# Antibody Fv variants against YdfZ

The target was YdfZ, a bacterial selenium delivery protein. Its binding site comprised a short helix, nearby loops and a few strand residues.

Target sequence: MKIYDRNRNALTPGQRVMIAATGAVDFLKEAHTDNLTPYQAEHEKCVLLANSREQYAPIELIRLG

Starting Fv: VH: QVQLVQSGAEVKKPGASVKVSCKASGYTFTSHNIHWVRQAPGQGLEWIGYIIPKSGKTYYNQKFKNRVTMTRDTSTSTAYMELSRLRSEDTAVYYCARVKIDSSGYTSGFDIWGQGTTLTVSS VL: DIQMTQSPSSLSASVGDRVTITCKASQSLSYEGYNHLNWYQQKPGKAPKLLIYAASTLQSGVPSRFSGSGSGTDFTLTISPVQAEDFATYYCQQMLISRATFGAGTKLELK

A model of the two together, with the target as the first chain:
């Protein structure tokens, strides 16, 4: 399943991203979206970032590159 | 035939732990997520959490987050739910349920349920 | 969390009646033109059984006397005509998000 940031830009592993609420920059490590609907995949904390202990929903992220 | 078969009834004392199994058959285990739901006597349905069998990633109801662990064994097509530090309020029937995403790809529901596992917690 | 308010809590009916059960969500369950609302039937001592998904689509093997309608926050399950085997408890459930929530249930009893 493809996942998208809050601006509908595609997100893939290795992508540089910003956490919209804080402005912090990080890299998308992996996403766990198997057997989810599109709404669930976009709104649930299914994304791991390389340098954060927290998980994020795709809609909390902004693709930077 | 597609089915989920759960482990048998359990009687536990307060403070103990229980581990319930849910064995899937008749379909590809990793192609559907597994949810756990409980029902106290005479009460409605309460969602506990789910597991993505392919990755092992879990999501828990915050009410249970510190006491529940969901795991799976893909080689045996079996999901597990362990609940610790049991109290009398944990007396319920525990169900596993399979998620089906509909033909549109947009909606989902619990199309197959296990038969339920009765847990009684009493001193 | 998305709260589901189901009414009535119980009702009595005779075989052949038309019955209506309602379910209200605390926020819209609509996304991309789809309504993320399911209905289940549960008989005593048994697991719930999926009747209707996506608000109005019958699950395979479910008789056409069951129908669902509604959108957004307001949904209805209709049983017409009620048969002897339909006396059970009915639950609505949102699954817009994976953290599913259920209505409190409606017990349909023989009059």
């Amino acid at each position: 399943m493809k996942i998208y940031d809050r601006n509908r830009n595609a997100l893939t592993p290795g992508q540089r991203v910003m956490i919209a609420a804080t402005g912090a920059v990080d890299f998308l490590k992996e996403a766990h979206t198997d057997n989810l609907t599109p709404y669930q995949a976009e709104h649930e904390k299914c994304v791991l970032l390389a340098n954060s202990r927290e998980q994020y929903a795709p809609i909390e992220l902004i693709r930077l590159g | 035939q597609v089915q989920l078969v759960q482990s048998g009834a359990e009687v536990k004392k307060p403070g103990a732990s229980v581990k319930v199994s849910c064995k899937a058959s008749g379909y590809t285990f990793t192609s559907h997520n597994i949810h756990w739901v409980r029902q106290a006597p005479g009460q409605g349905l309460e969602w506990i959490g789910y597991i993505i069998p392919k990755s092992g990633k879990t999501y828990y109801n915050q009410k249970f987050k510190n006491r529940v662990t969901m795991t799976r064994d893909t080689s045996t097509s079996t999901a597990y739910m362990e609940l610790s530090r049991l109290r009398s309020e944990d007396t319920a029937v525990y169900y596993c349920a399979r998620v089906k995403i509909d033909s549109s790809g947009y909606t989902s529901g619990f199309d197959i349920w296990g038969q339920g596992t009765t847990l009684t917690v009493s001193s | 969390d998305i709260q589901m308010t189901q009414s009535p809590s119980s009702l009595s009916a005779s075989v052949g009646d038309r019955v209506t059960i309602t379910c209200k969500a605390s926020q819209s369950l609509s996304y991309e033109g789809y309504n993320h609302l399911n209905w289940y039937q549960q008989k005593p001592g048994k697991a719930p059984k999926l009747l209707i998904y996506a608000a109005s689509t019958l699950q395979s093997g479910v008789p056409s006397r069951f129908s669902g309608s509604g959108s957004g926050t307001d949904f209805t399950l209709t049983i017409s005509p009620v048969q002897a085997e339909d006396f059970a408890t009915y639950y609505c459930q949102q699954m817009l998000i994976s953290r599913a929530t259920f209505g409190a249930g409606t017990k349909l009893e023989l009059k």

Binder residues carry a VH or VL label, and unlabelled residues belong to the target. Numbering is sequential along each chain. All structures were predicted and all effects came from comparing computed interfaces, with nothing measured.

In the starting model, the VH loops surrounded target H32, D34, N35 and L36, while the VL loops met Y39, Q40 and E42 on the helix and E44 just beyond it. Each variant was built on and compared with the best design so far, called the parent.

## 1. VH I52->L + VH S108->G

In silico, this variant's affinity declined relative to the parent. VH L52 still lay against H32 and also reached D34, but D34 lost its salt bridge to VH K54. VH G108 lacked the hydroxyl that had hydrogen-bonded to Q40. Either polar loss could have mattered.

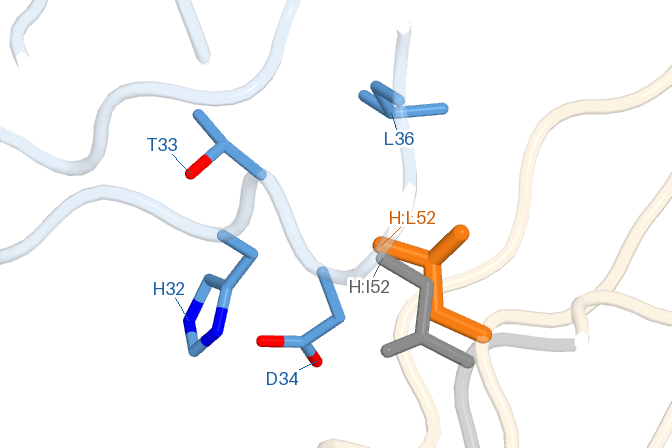
VH I52->L near H32, D34 and L36, with the old side chain gray, the new one orange and target residues blue. In every panel, a dashed line is a polar contact in that particular model; the text goes by what most predictions agree on, which may be fewer bonds.

## 2. VH S108->Q

This edit gave predicted affinity parity, and the parent stayed. The longer glutamine traded the Q40 hydrogen bond for one to the N35 backbone and contact with T37. VH T30 and VH N33 lost bonds to N35, so gains and losses may have cancelled.

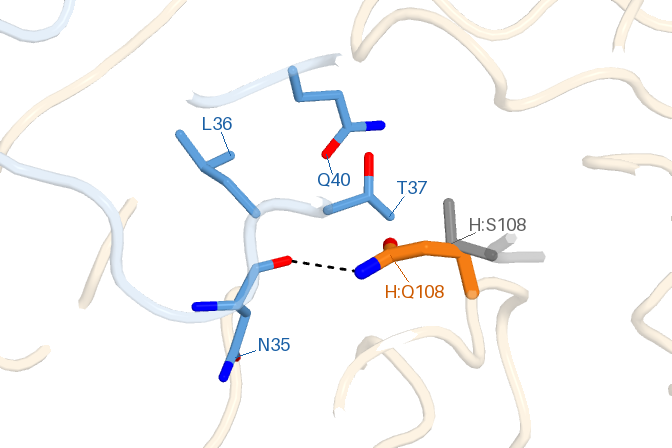
VH S108->Q with target N35, L36, T37 and Q40.

## 3. VH I52->Q + VH K57->Y

After these edits, the binder showed a gain in predicted affinity and became the parent. Where isoleucine had only rested against H32, VH Q52 contacted H32 and D34 and hydrogen-bonded to both backbones. VH Y57 kept the lysine's H32 contact and Q55 bond, adding packing against Q55 and a bond to the K45 backbone. Both side chains seemed suited to exposed target backbone, though their contributions were not separated.

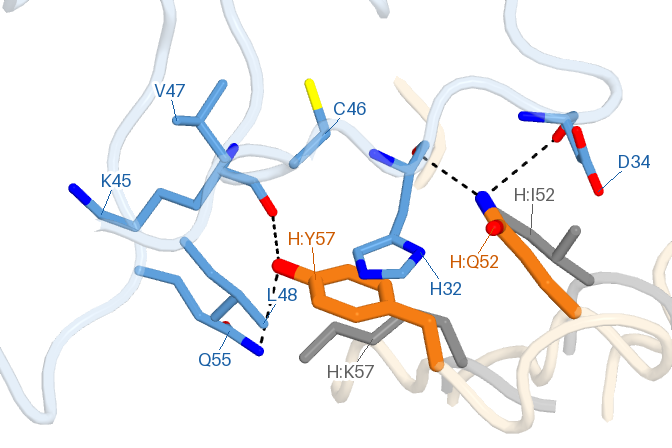
VH I52->Q + VH K57->Y with target H32, D34, K45 and Q55.

## 4. VL S98->K

The substitution reduced computed affinity for the target. Lysine gave up serine's side-chain bond to E44, but lay along L36, Q40 and E44 and bonded to the K45 backbone, which VH Y57 released. That exchange, or the cost of partly burying a charge, may have outweighed the added contact.

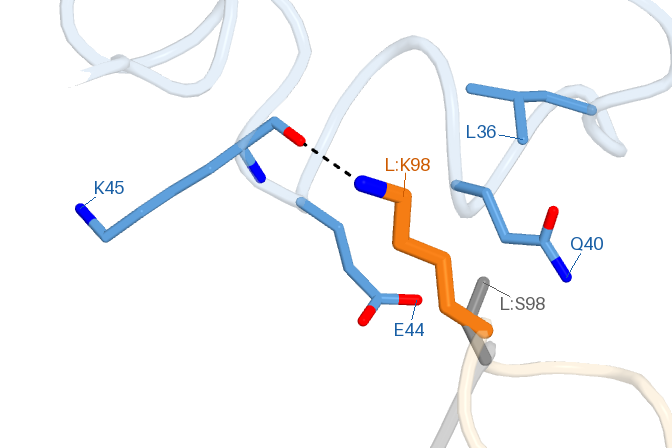
VL S98->K with target L36, Q40, E44 and K45.

## 5. VH N33->L + VL I97->R

Here the edits lowered predicted binding sharply. In the parent, VH N33 had hydrogen-bonded to D34 and N35, and VL I97 had leaned on Y39. The variant could not be placed reliably on the target, so its contacts offered no explanation.

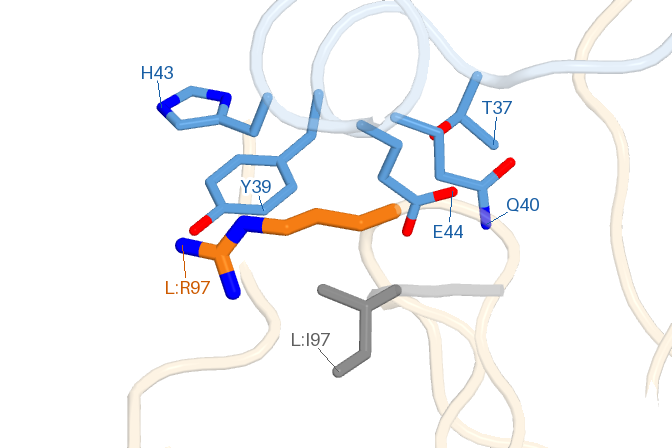
VL I97->R, with the variant laid onto the parent's pose, near target Y39, Q40, H43 and E44.

## 6. VH N33->T + VH Y57->T

The takeaway for this pair was that modelled binding deteriorated. VH T33 bonded to N35 but no longer to the D34 backbone. VH T57 engaged H32 without reaching K45 or Q55, and VH Q52 lost its hold on H32. The threonines were probably too short to replace what had been removed.

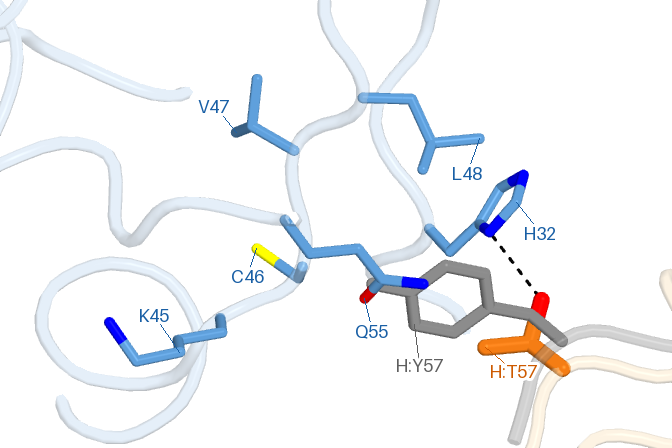
VH Y57->T with target H32, K45 and Q55.

## 7. VH Y57->G

In silico, affinity fell below the parent's. Glycine only grazed H32, whereas tyrosine had spanned H32, K45 and Q55. With no other contacts changing, this single edit showed that the tyrosine side chain contributed to the predicted affinity.

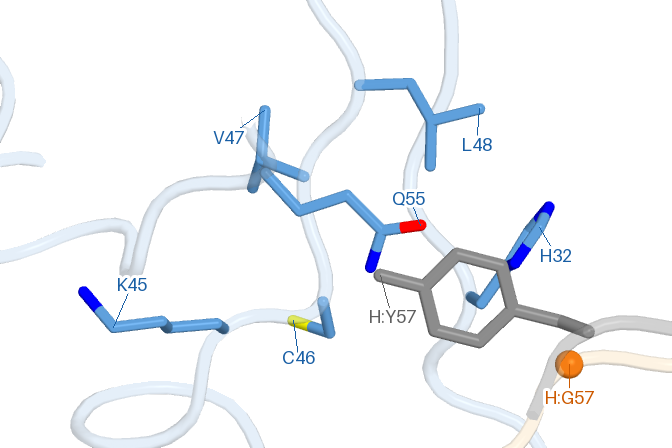
VH Y57->G with target H32, K45 and Q55.

## 8. VH Q52->K + VH I101->T

This variant led to a predicted affinity loss. VH K52 kept the bond to the D34 backbone but not the one to H32, and the smaller VH T101 hardly reached N35. VH S31 and VH T107 also lost bonds to N35, suggesting a looser grip on the whole loop.

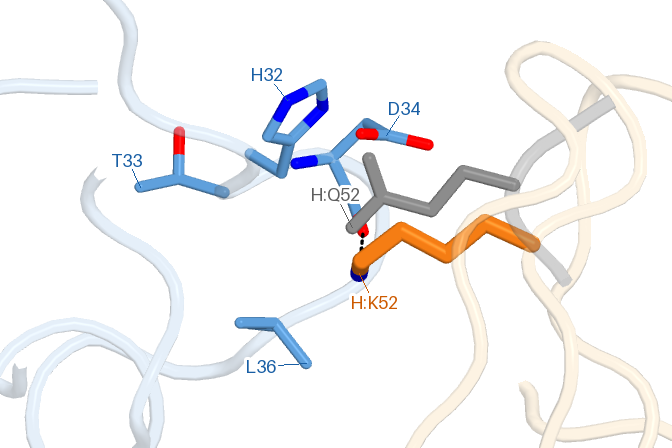
VH Q52->K with target H32, T33, D34 and L36.

## 9. VH Q52->L + VH Y57->K

After these edits, the binder showed a large loss in predicted affinity. No dependable binding geometry emerged. The pair removed the amide and phenol that had bonded to the backbone of H32, D34 and K45, a plausible cause that did not fully explain the size of the drop.

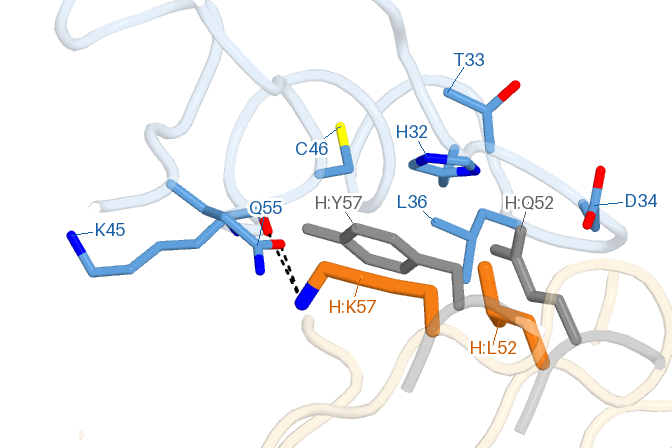
VH Q52->L + VH Y57->K with target H32, D34, K45 and Q55.

## 10. VH N33->L + VH Y50->I

The substitutions reduced modelled affinity. VH L33 still touched N35 but made none of the asparagine's hydrogen bonds, and VH I50 lost a marginal contact with L36. VH Q52 also came away from D34. New contacts elsewhere, including a salt bridge from VH K65 to E54, apparently did not compensate.

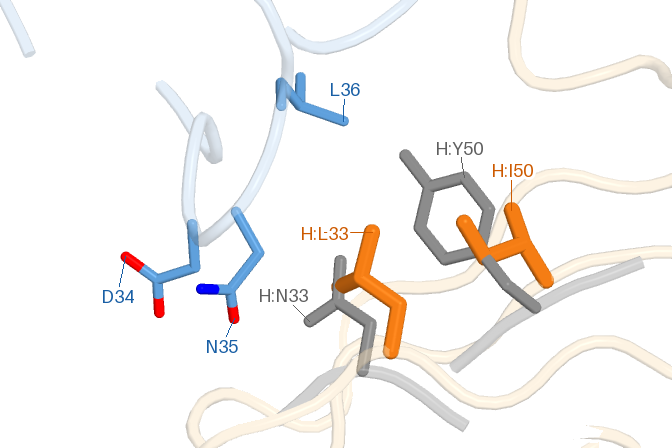
VH N33->L + VH Y50->I with target D34, N35 and L36.

## 11. VL E32->D

Here the edit kept predicted binding steady, and it was not retained. The glutamate had sat near E42, another negative charge, while the shorter aspartate made no lasting target contact. Any repulsion there seemed to cost little.

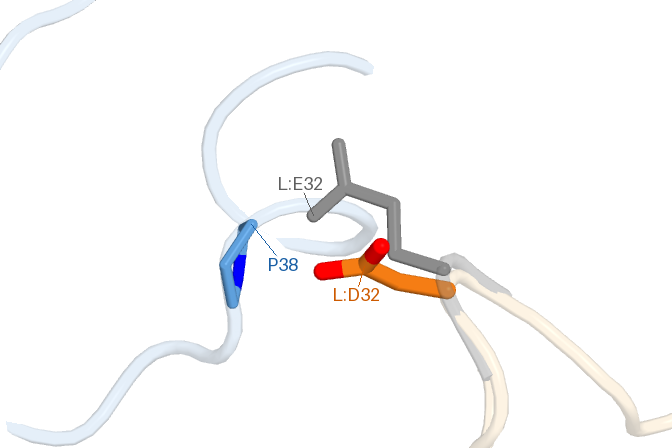
VL E32->D with target P38.

## 12. VH S31->G + VL L96->N

The upshot of these edits was that computed binding deteriorated severely. VH G31 kept the main-chain bond to N35 and VL N96 still met Y39, so the contacts did not explain the drop. A more flexible VH loop and a polar amide against the Y39 ring were both possible causes.

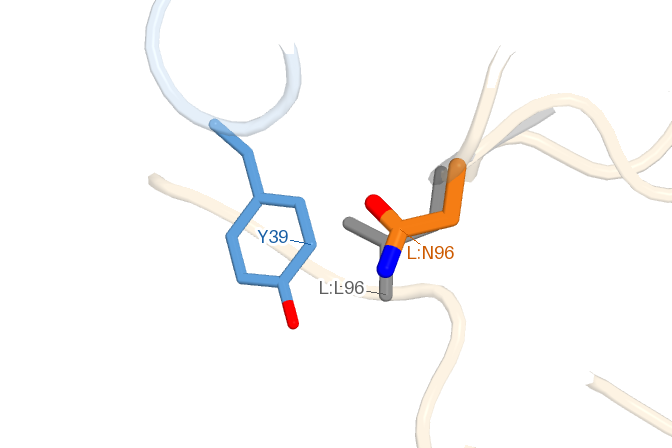
VL L96->N with target Y39.

## 13. VL E32->L + VL I97->F

In silico, this variant's affinity dropped far below the parent's. The Fv adopted a different pose, with VL L32 against K29, E30 and L48, and VL F97 against N51, S52 and R53 instead of Y39. The new hydrophobic side chains may have fitted poorly beside the helix, but neither was tested alone.

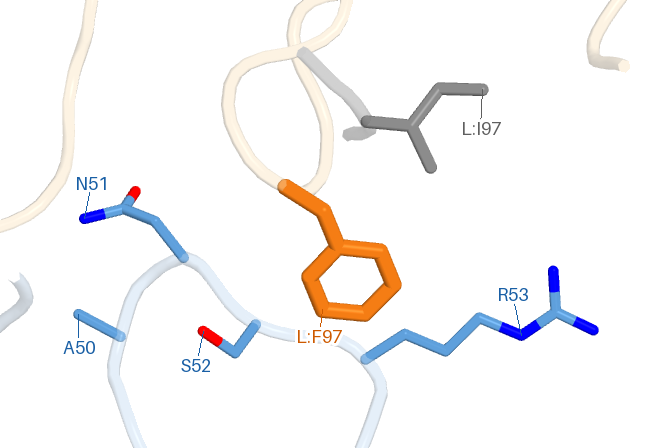
VL I97->F, with the parent laid onto the new pose, near target N51, S52 and R53.

## 14. VH S55->V + VL S98->F

This pair gave a predicted affinity gain, and the variant became the parent. VH V55 settled against H32, which serine had only brushed. VL F98 kept the main-chain bond to E44 and covered L36, Q40 and E44, as lysine had in variant 4 but without a charge to bury. Meanwhile, VH S31 and VH N33 lost hydrogen bonds to the D34–N35 stretch.

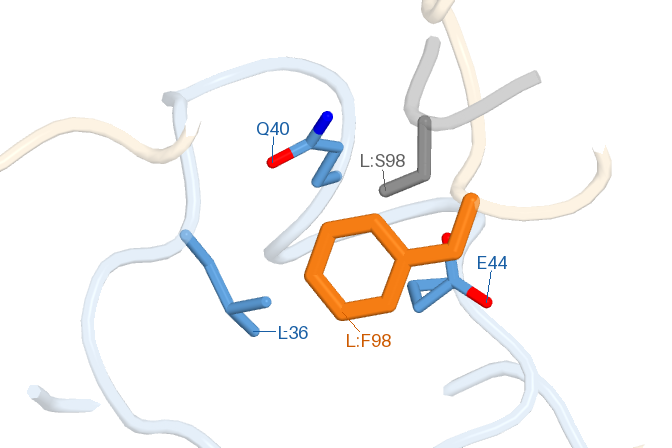
VL S98->F with target L36, Q40 and E44.

## 15. VH Y106->F + VH T107->S

After these edits, predicted affinity was level with that of the parent, which stayed. VH F106 covered L36, T37 and P38 as tyrosine had, and VH S107 preserved the threonine's bonds to N35. The tyrosine hydroxyl and threonine methyl appeared dispensable.

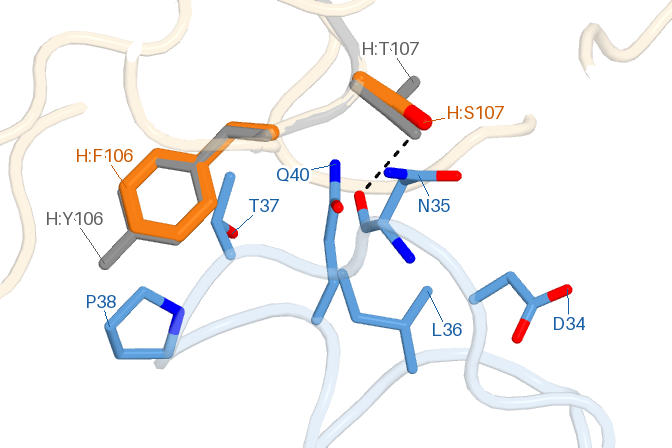
VH Y106->F + VH T107->S with target N35, L36, T37 and P38.

## 16. VH V55->R + VL Y31->R

The substitutions greatly reduced computed affinity. VL R31 still touched Y39 but lost the tyrosine's P38 contact and E42 hydrogen bond, forming no salt bridge in return. VH R55 bonded to H32, yet VH Y57 lost its contacts with H32 and K45. Either a poorer fit on the helix or crowding near H32 could have been responsible.

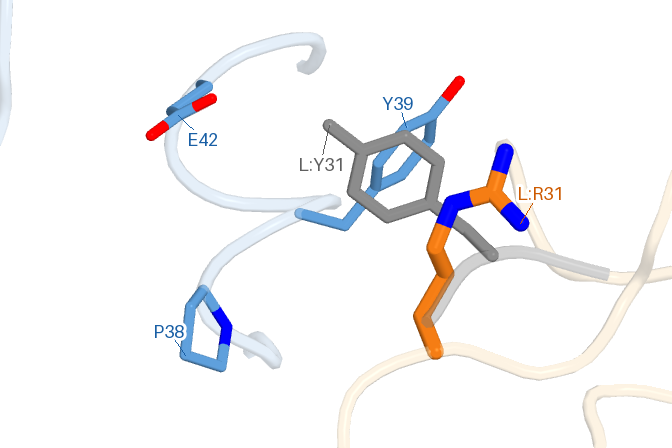
VL Y31->R with target P38, Y39 and E42.

## 17. VH V55->S

Here the return to serine raised predicted binding and gave a new parent. VH S55 hydrogen-bonded to H32, where valine had offered only packing. VH S31 and VH N33 regained their bonds to the D34–N35 stretch, although VH G105 and VH T107 lost main-chain bonds to N35. Because only VL S98->F now separated this design from variant 3, the gain in variant 14 could be assigned to the phenylalanine.

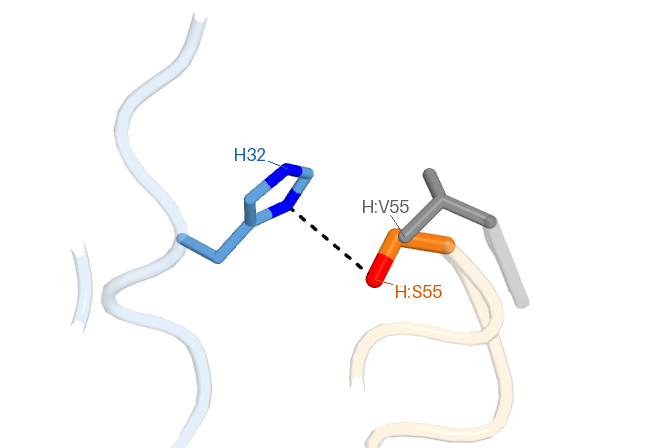
VH V55->S with target H32.

## 18. VH Q52->Y + VH T107->L

The takeaway for this pair was that modelled binding deteriorated steeply. VH Y52 bonded to D34 but lost the glutamine's H32 contacts. VH L107 stayed on N35, now bonding through its main chain, while VH N33 lost its hold on D34 and N35. The bulkier side chains may have displaced it.

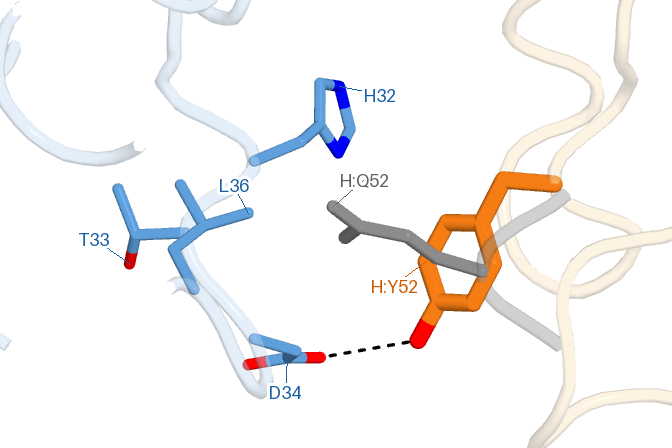
VH Q52->Y with target H32, T33, D34 and L36.

## The best design and what the target favored

Variant 17 was the best overall, carrying VH I52->Q + VH K57->Y + VL S98->F. Its predicted binding was far better than the starting design's, and its interface was modelled with confidence.

Final Fv: VH: QVQLVQSGAEVKKPGASVKVSCKASGYTFTSHNIHWVRQAPGQGLEWIGYIQPKSGYTYYNQKFKNRVTMTRDTSTSTAYMELSRLRSEDTAVYYCARVKIDSSGYTSGFDIWGQGTTLTVSS VL: DIQMTQSPSSLSASVGDRVTITCKASQSLSYEGYNHLNWYQQKPGKAPKLLIYAASTLQSGVPSRFSGSGSGTDFTLTISPVQAEDFATYYCQQMLIFRATFGAGTKLELK

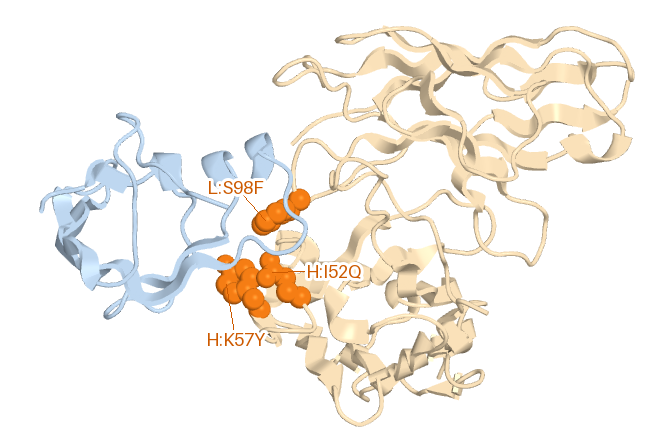
The final complex, with the target pale blue, the binder pale orange and side chains that differ from the start as orange spheres.

Around H32, the predictions favored side chains able to hydrogen-bond. Glutamine at VH 52 reached the target backbone, serine suited VH 55 better than valine, and tyrosine at VH 57 lay across H32, C46, L48 and Q55 while bonding to Q55 and the K45 backbone. The neighbouring N35 was held by VH S31, VH N33, VH I101 and VH T107.

On the helix side, the predictions favored uncharged, largely hydrophobic packing: phenylalanine at VL 98 over L36, Q40 and E44, leucine at VL 96 on Y39, and isoleucine at VL 97. Tyrosine at VL 31 combined packing on P38 and Y39 with a bond to E42.

The clearest things to avoid were lysine at VL 98 and removal of the VH 57 side chain. With less certainty, paired edits argued against replacing VH N33 or VH Q52, or disturbing VL Y31, VL L96 and VL I97. Conservative changes at VH 106, VH 107 and VL 32, and glutamine at VH 108, were tolerated without predicted benefit.